A lysine on a helix, with an exposed strand nearby, marks the site on this target, a SmpA / OmlA family protein from Cesiribacter andamanensis. The binder is a nanobody that meets it mainly through the CDR3 loop. All structures and binding effects here are computed, not measured.

Target: MSMRLLPILMLLLTGCSAEQDIQAWGRQYRQQQDYQSLKQVVARFPAGADTAYLSRLLGDPINMGFDYHYLVDSTGPDGCPVGAVFHISPEGTIDHWWLDQICE

Starting nanobody: QVQLVESGGGLVQAGGSLRLSCAASGRTSILNVMGWFRQAPGKEREFVAAISLSSGSTYYADSVKGRFTISRDNAKNTVYLQMNSLKPEDTAVYYCAADIVPGKRPGSDFFYDYWGQGTQVTVSS

Numbering is sequential along each chain, not an antibody scheme. Residues belong to the binder unless marked as the target's.

Problem: Lys104 rests against target Trp98 and Asp100, and its backbone hydrogen-bonds to the latter. What does Lys104Val do?

Solution: The candidate scores level with the start, which remains the current lead. Valine loses those contacts and only grazes target Leu99, suggesting that they contribute little.

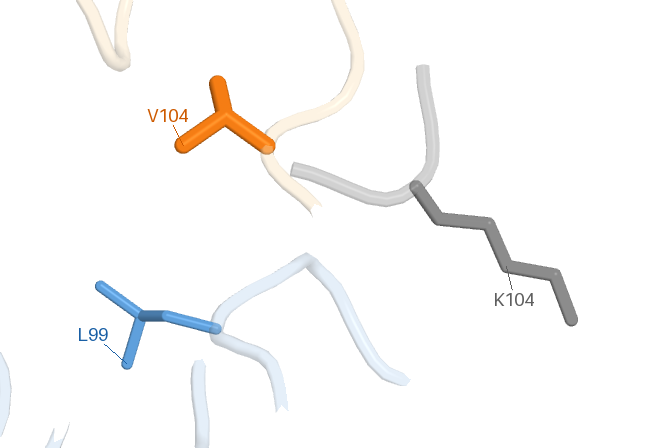
Lys104Val near target Leu99, with the old binder laid onto the new pose, the old side chain gray, the new one orange and the target blue. The close-ups each come from a single predicted structure, whose polar contacts are dashed; only those that persist from model to model count as bonds in the text.

Problem: Gly103 only brushes target Trp98, Leu99 and Asp100. How does Gly103Arg fare?

Solution: It is predicted to stabilize the complex greatly and becomes the current lead. Arginine hydrogen-bonds to target Tyr35 and the backbone of target Leu99, and lies against target Asp100. These gains apparently outweigh the like charge of nearby target Lys39 and Phe110's lost contacts with target Gly76 and Val82.

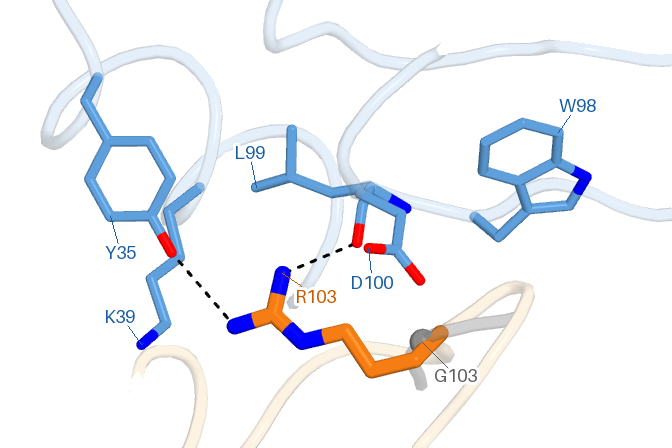
Gly103Arg among target Tyr35, Lys39, Trp98, Leu99 and Asp100.

Problem: Ile30, in CDR1, and Asp109 make no lasting contact, while Phe110 touches target Pro77. What follows from Ile30Ser/Asp109Glu/Phe110Trp?

Solution: This candidate scores above the current lead, and all three mutations carry forward. Trp110 still touches target Pro77 and the other two remain unengaged, so the contacts do not explain the gain.

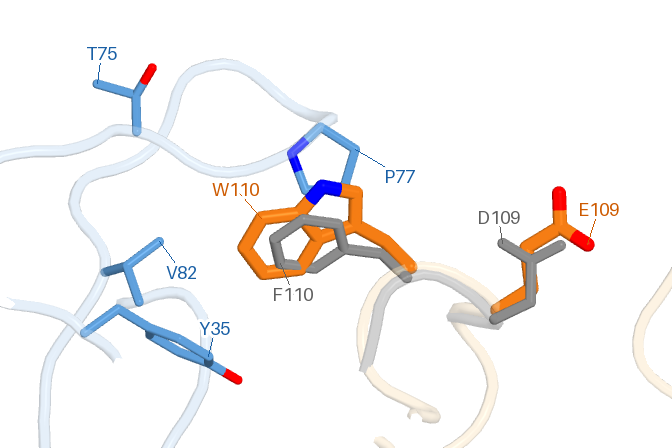
Phe110Trp and Asp109Glu with target Tyr35, Thr75, Pro77 and Val82.

Problem: Ile100 and Val101 lie against target Lys39 and Ala43, with Val101 also reaching target Val42 and Leu99. Pro102 touches target Trp97 and Trp98 and shares a backbone hydrogen bond with target Leu99. What about Ile100Gln/Val101Glu/Pro102Ile?

Solution: The combination is computed to be strongly unfavorable and is dropped. No reliable binding arrangement emerges. Placing polar groups on a largely nonpolar patch may be costly, as may losing proline.

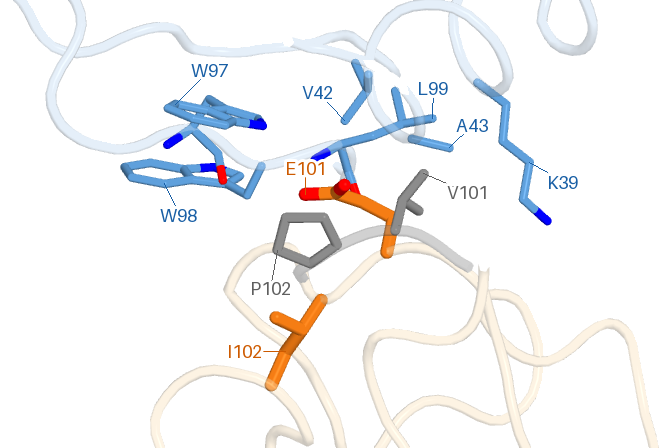
Pro102Ile and Val101Glu laid onto the earlier pose, with target Lys39, Val42, Ala43, Trp97, Trp98 and Leu99.

Problem: Phe111 sits against target Asp100 and Gln101. How does Phe111Gln compare?

Solution: Predicted to stabilize the complex, it joins the current lead. Glutamine hydrogen-bonds to target Asp100, and Trp110 gains contact with target Asp100 and Gln101. An amide probably suits the carboxylate better than a phenyl ring does, and may leave the tryptophan more room.

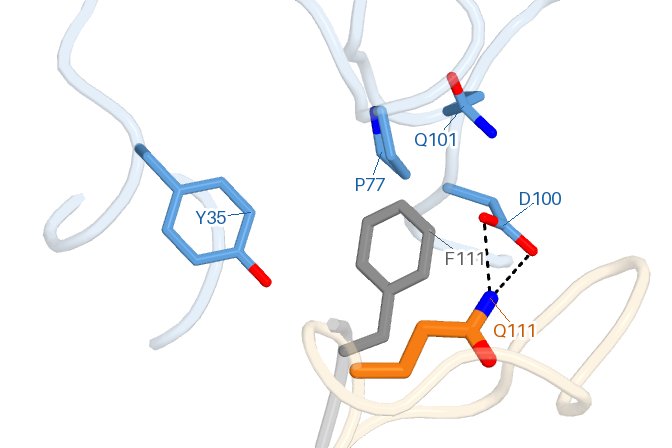
Phe111Gln with target Tyr35, Pro77, Asp100 and Gln101.

Problem: Asp99 forms a salt bridge with target Lys39, Ile100 leans on the same helix, and Pro102 now touches target Val42, Trp97 and Trp98. What happens with Asp99Tyr/Ile100Pro/Pro102Asp?

Solution: It scores far below the current lead, and its placement is uncertain. Removing the salt bridge and relocating a proline could both disrupt the loop's fit, but their effects cannot be separated.

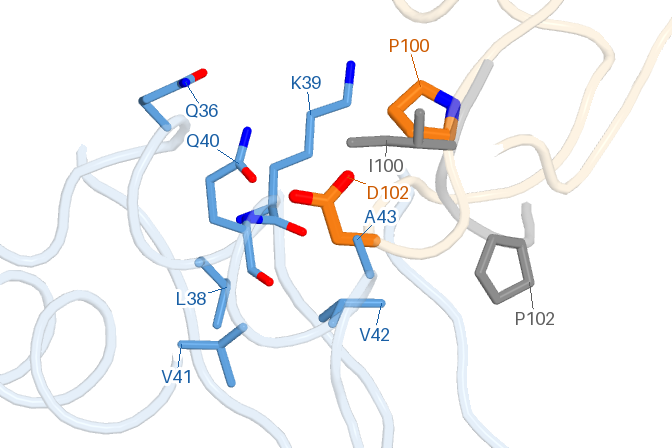
Pro102Asp and Ile100Pro laid onto the earlier pose, with target residues including Lys39, Val42 and Ala43.

Problem: Pro102 combines those three nonpolar contacts with its backbone bond to target Leu99. What does Pro102Asn do alone?

Solution: The mutation is computed to be unfavorable and is not kept. The backbone bond survives but the packing disappears, which suggests that the ring itself contributes.

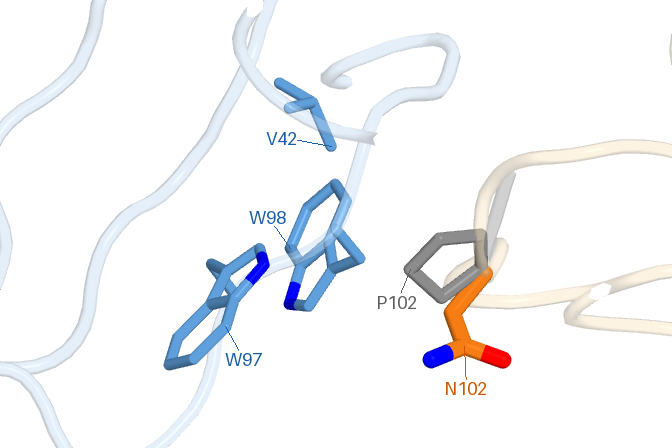
Pro102Asn beside target Val42, Trp97 and Trp98.

Problem: Asp99 pairs its charge with target Lys39. What is the effect of Asp99Trp?

Solution: It is predicted to destabilize the complex severely, and aspartate stays. With no dependable structure to inspect, the lost salt bridge, the added bulk or both are plausible causes.

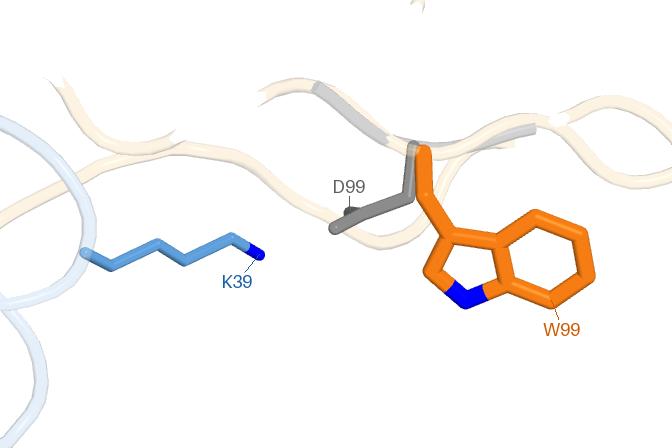
Asp99Trp laid onto the earlier pose, beside target Lys39.

Problem: Ile100 touches target Lys39 and Ala43, Arg103 bonds to target Tyr35 and Leu99, and Trp110 contacts target Tyr35, Pro77, Asp100 and Gln101. Where does Ile100Phe/Arg103Asn/Trp110Val land?

Solution: The candidate scores far below the current lead and cannot be placed reliably. Asparagine and valine may be too short to reach their predecessors' partners, though no single mutation can be blamed.

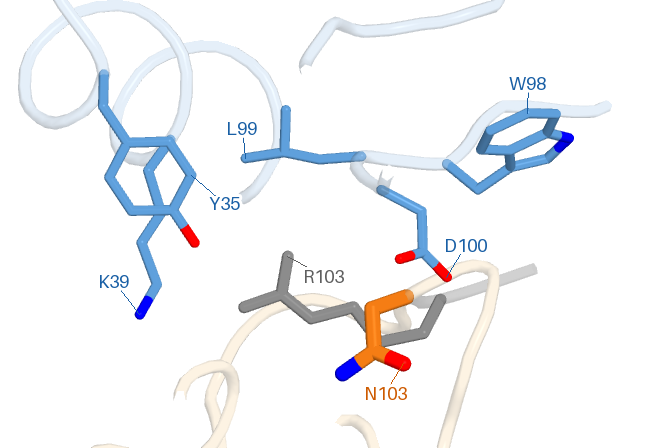
Arg103Asn laid onto the earlier pose, with target Tyr35, Lys39, Trp98, Leu99 and Asp100.

Problem: Asp99, Ile100 and Val101 all meet target Lys39, the first by charge and the others by packing. How does Asp99Asn/Ile100Thr/Val101Ile fare?

Solution: It is computed to be highly unfavorable and is set aside, its binding geometry unresolved. The sizes change little, but asparagine cannot form a salt bridge and threonine offers less nonpolar surface, and either could matter.

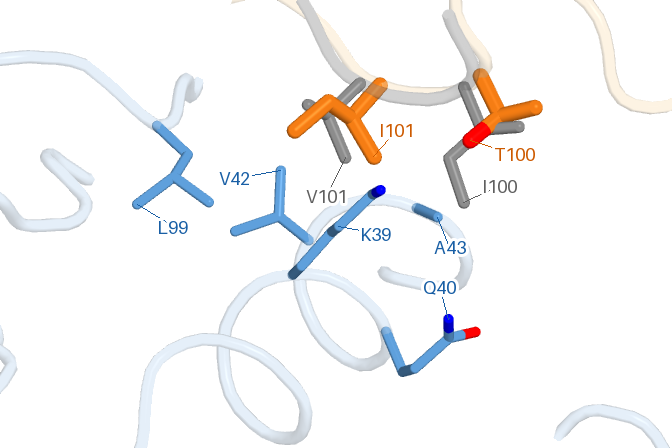
Val101Ile and Ile100Thr with target Lys39, Gln40, Val42, Ala43 and Leu99.

Problem: Val101 sits between the target's helix and strand, Arg103 bonds to target Tyr35 and Leu99, and Gln111 bonds to target Asp100. What comes of Val101Gln/Arg103Phe/Gln111Arg?

Solution: Together they are predicted to destabilize the complex greatly, so none is kept. The modelled position is doubtful, but phenylalanine cannot supply arginine's hydrogen bonds, and glutamine may suit valine's nonpolar surroundings poorly.

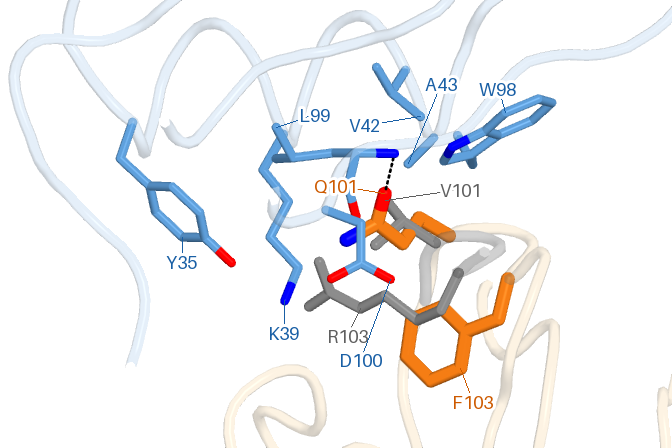
Val101Gln and Arg103Phe with target residues including Tyr35, Lys39, Val42 and Leu99.

Problem: Lys104 and Arg105 bond to target Asp100 through their backbones, and Asp113 makes a second salt bridge to target Lys39. What does Lys104Leu/Arg105Lys/Asp113Gly do?

Solution: This set scores far below the current lead. Positions 104 and 105 keep their contacts, but the salt bridge vanishes, and Gln111 takes over Arg103's hydrogen bonds to target Tyr35 and Leu99. Losing Asp113 is a likely cause, although it is not tested alone.

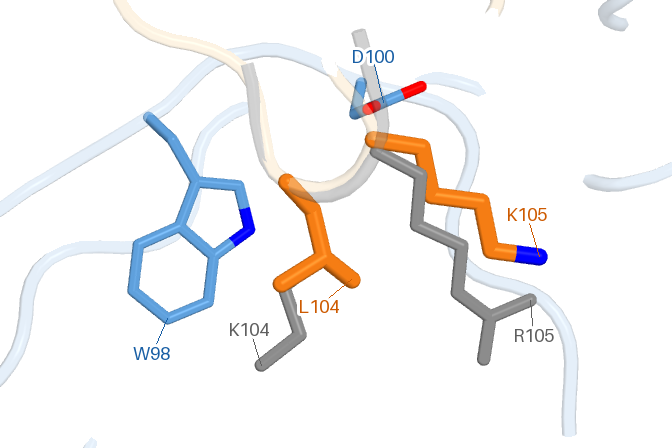
Lys104Leu and Arg105Lys with target Trp98 and Asp100.

Problem: Arg105 has a backbone hydrogen bond to target Asp100. What about Arg105Lys by itself?

Solution: It is computed to be about neutral, and the current lead stands. The bond and the positive charge both persist, so the previous candidate's decline probably stems from its other mutations.

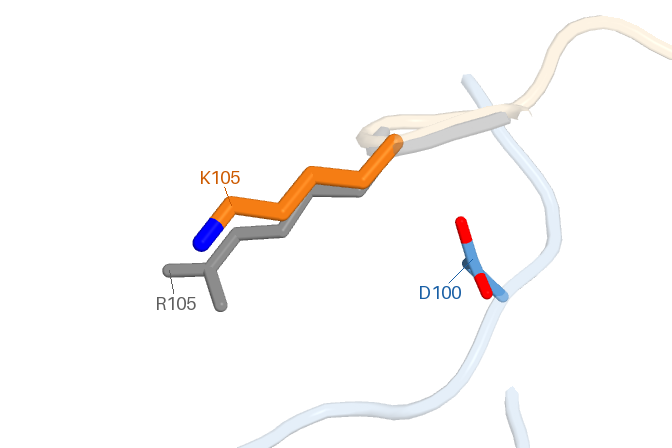
Arg105Lys beside target Asp100.

Problem: Pro102 nestles against target Val42, Trp97 and Trp98 while bonding to target Leu99. How does Pro102Val compare?

Solution: Valine is predicted to destabilize the complex sharply and is discarded. It holds no lasting contact, Val101 loses target Leu99, and Lys104 loses target Asp100. Since polar and nonpolar replacements both fall short, proline probably serves through its shape and backbone restraint.

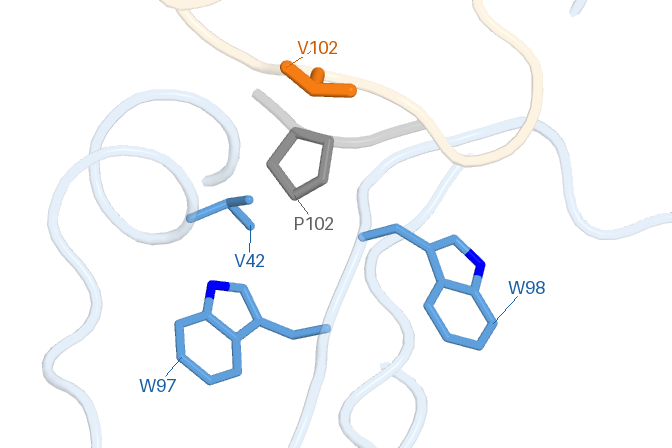
Pro102Val beside target Val42, Trp97 and Trp98.

Problem: Arg103 hydrogen-bonds to target Tyr35 and Leu99, close to the positive charge of target Lys39. What results from Arg103Trp?

Solution: The candidate scores below the current lead. Tryptophan lies against target Tyr35, Leu99 and Asp100 without those bonds, and Pro102 loses target Val42 and Trp97. New contacts, including a salt bridge from Arg105 to target Asp100, apparently do not compensate.

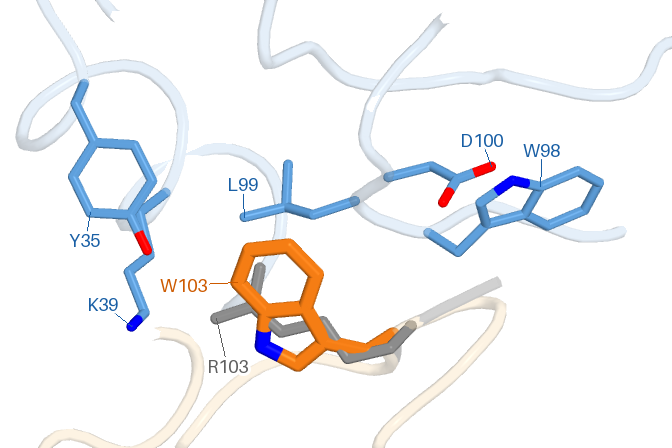
Arg103Trp among target Tyr35, Lys39, Trp98, Leu99 and Asp100.

Problem: Trp110 spans target Tyr35, Pro77, Asp100 and Gln101. What does the reversal Trp110Phe do?

Solution: It is computed to be unfavorable, so tryptophan stays. Phenylalanine reaches only target Pro77 and Gln101, suggesting that the larger ring helps by covering more surface, at least alongside Gln111.

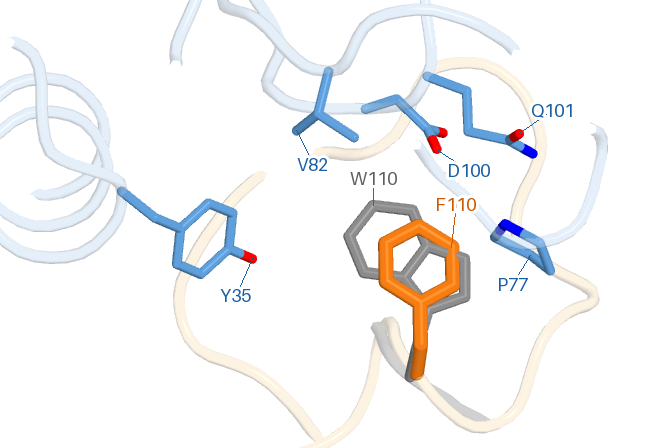
Trp110Phe with target Tyr35, Pro77, Val82, Asp100 and Gln101.

The best design carries Ile30Ser/Gly103Arg/Asp109Glu/Phe110Trp/Phe111Gln. It scores far above the start, and its interface is predicted with confidence.

Final nanobody: QVQLVESGGGLVQAGGSLRLSCAASGRTSSLNVMGWFRQAPGKEREFVAAISLSSGSTYYADSVKGRFTISRDNAKNTVYLQMNSLKPEDTAVYYCAADIVPRKRPGSEWQYDYWGQGTQVTVSS

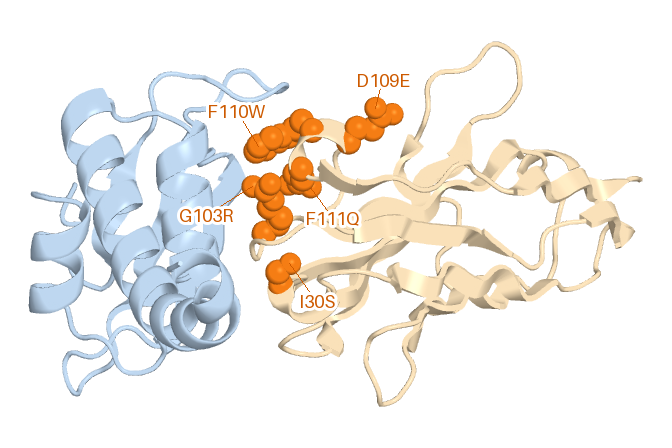
The whole final complex, with the target pale blue, the binder pale orange and side chains that differ from the start as orange spheres.

The predictions favor a CDR3 that engages both the target's helix and its strand. On the helix, that means acidic residues at 99 and 113 paired with target Lys39, and nonpolar Ile100 and Val101 near target Ala43, though the evidence for 100, 101 and 113 comes only from combined mutations. Along the strand, they favor proline at 102, arginine at 103 to bond with target Tyr35 and Leu99, a broad aromatic ring at 110, and a hydrogen-bonding glutamine at 111 facing target Asp100.

Positions 104 and 105 tolerate the single mutations tried, and the changes at 30 and 109 have no demonstrated benefit of their own. The predictions argue against removing the acids around target Lys39, making 100 and 101 polar, replacing Pro102, shrinking Trp110, or trading Arg103's hydrogen bonds for aromatic bulk.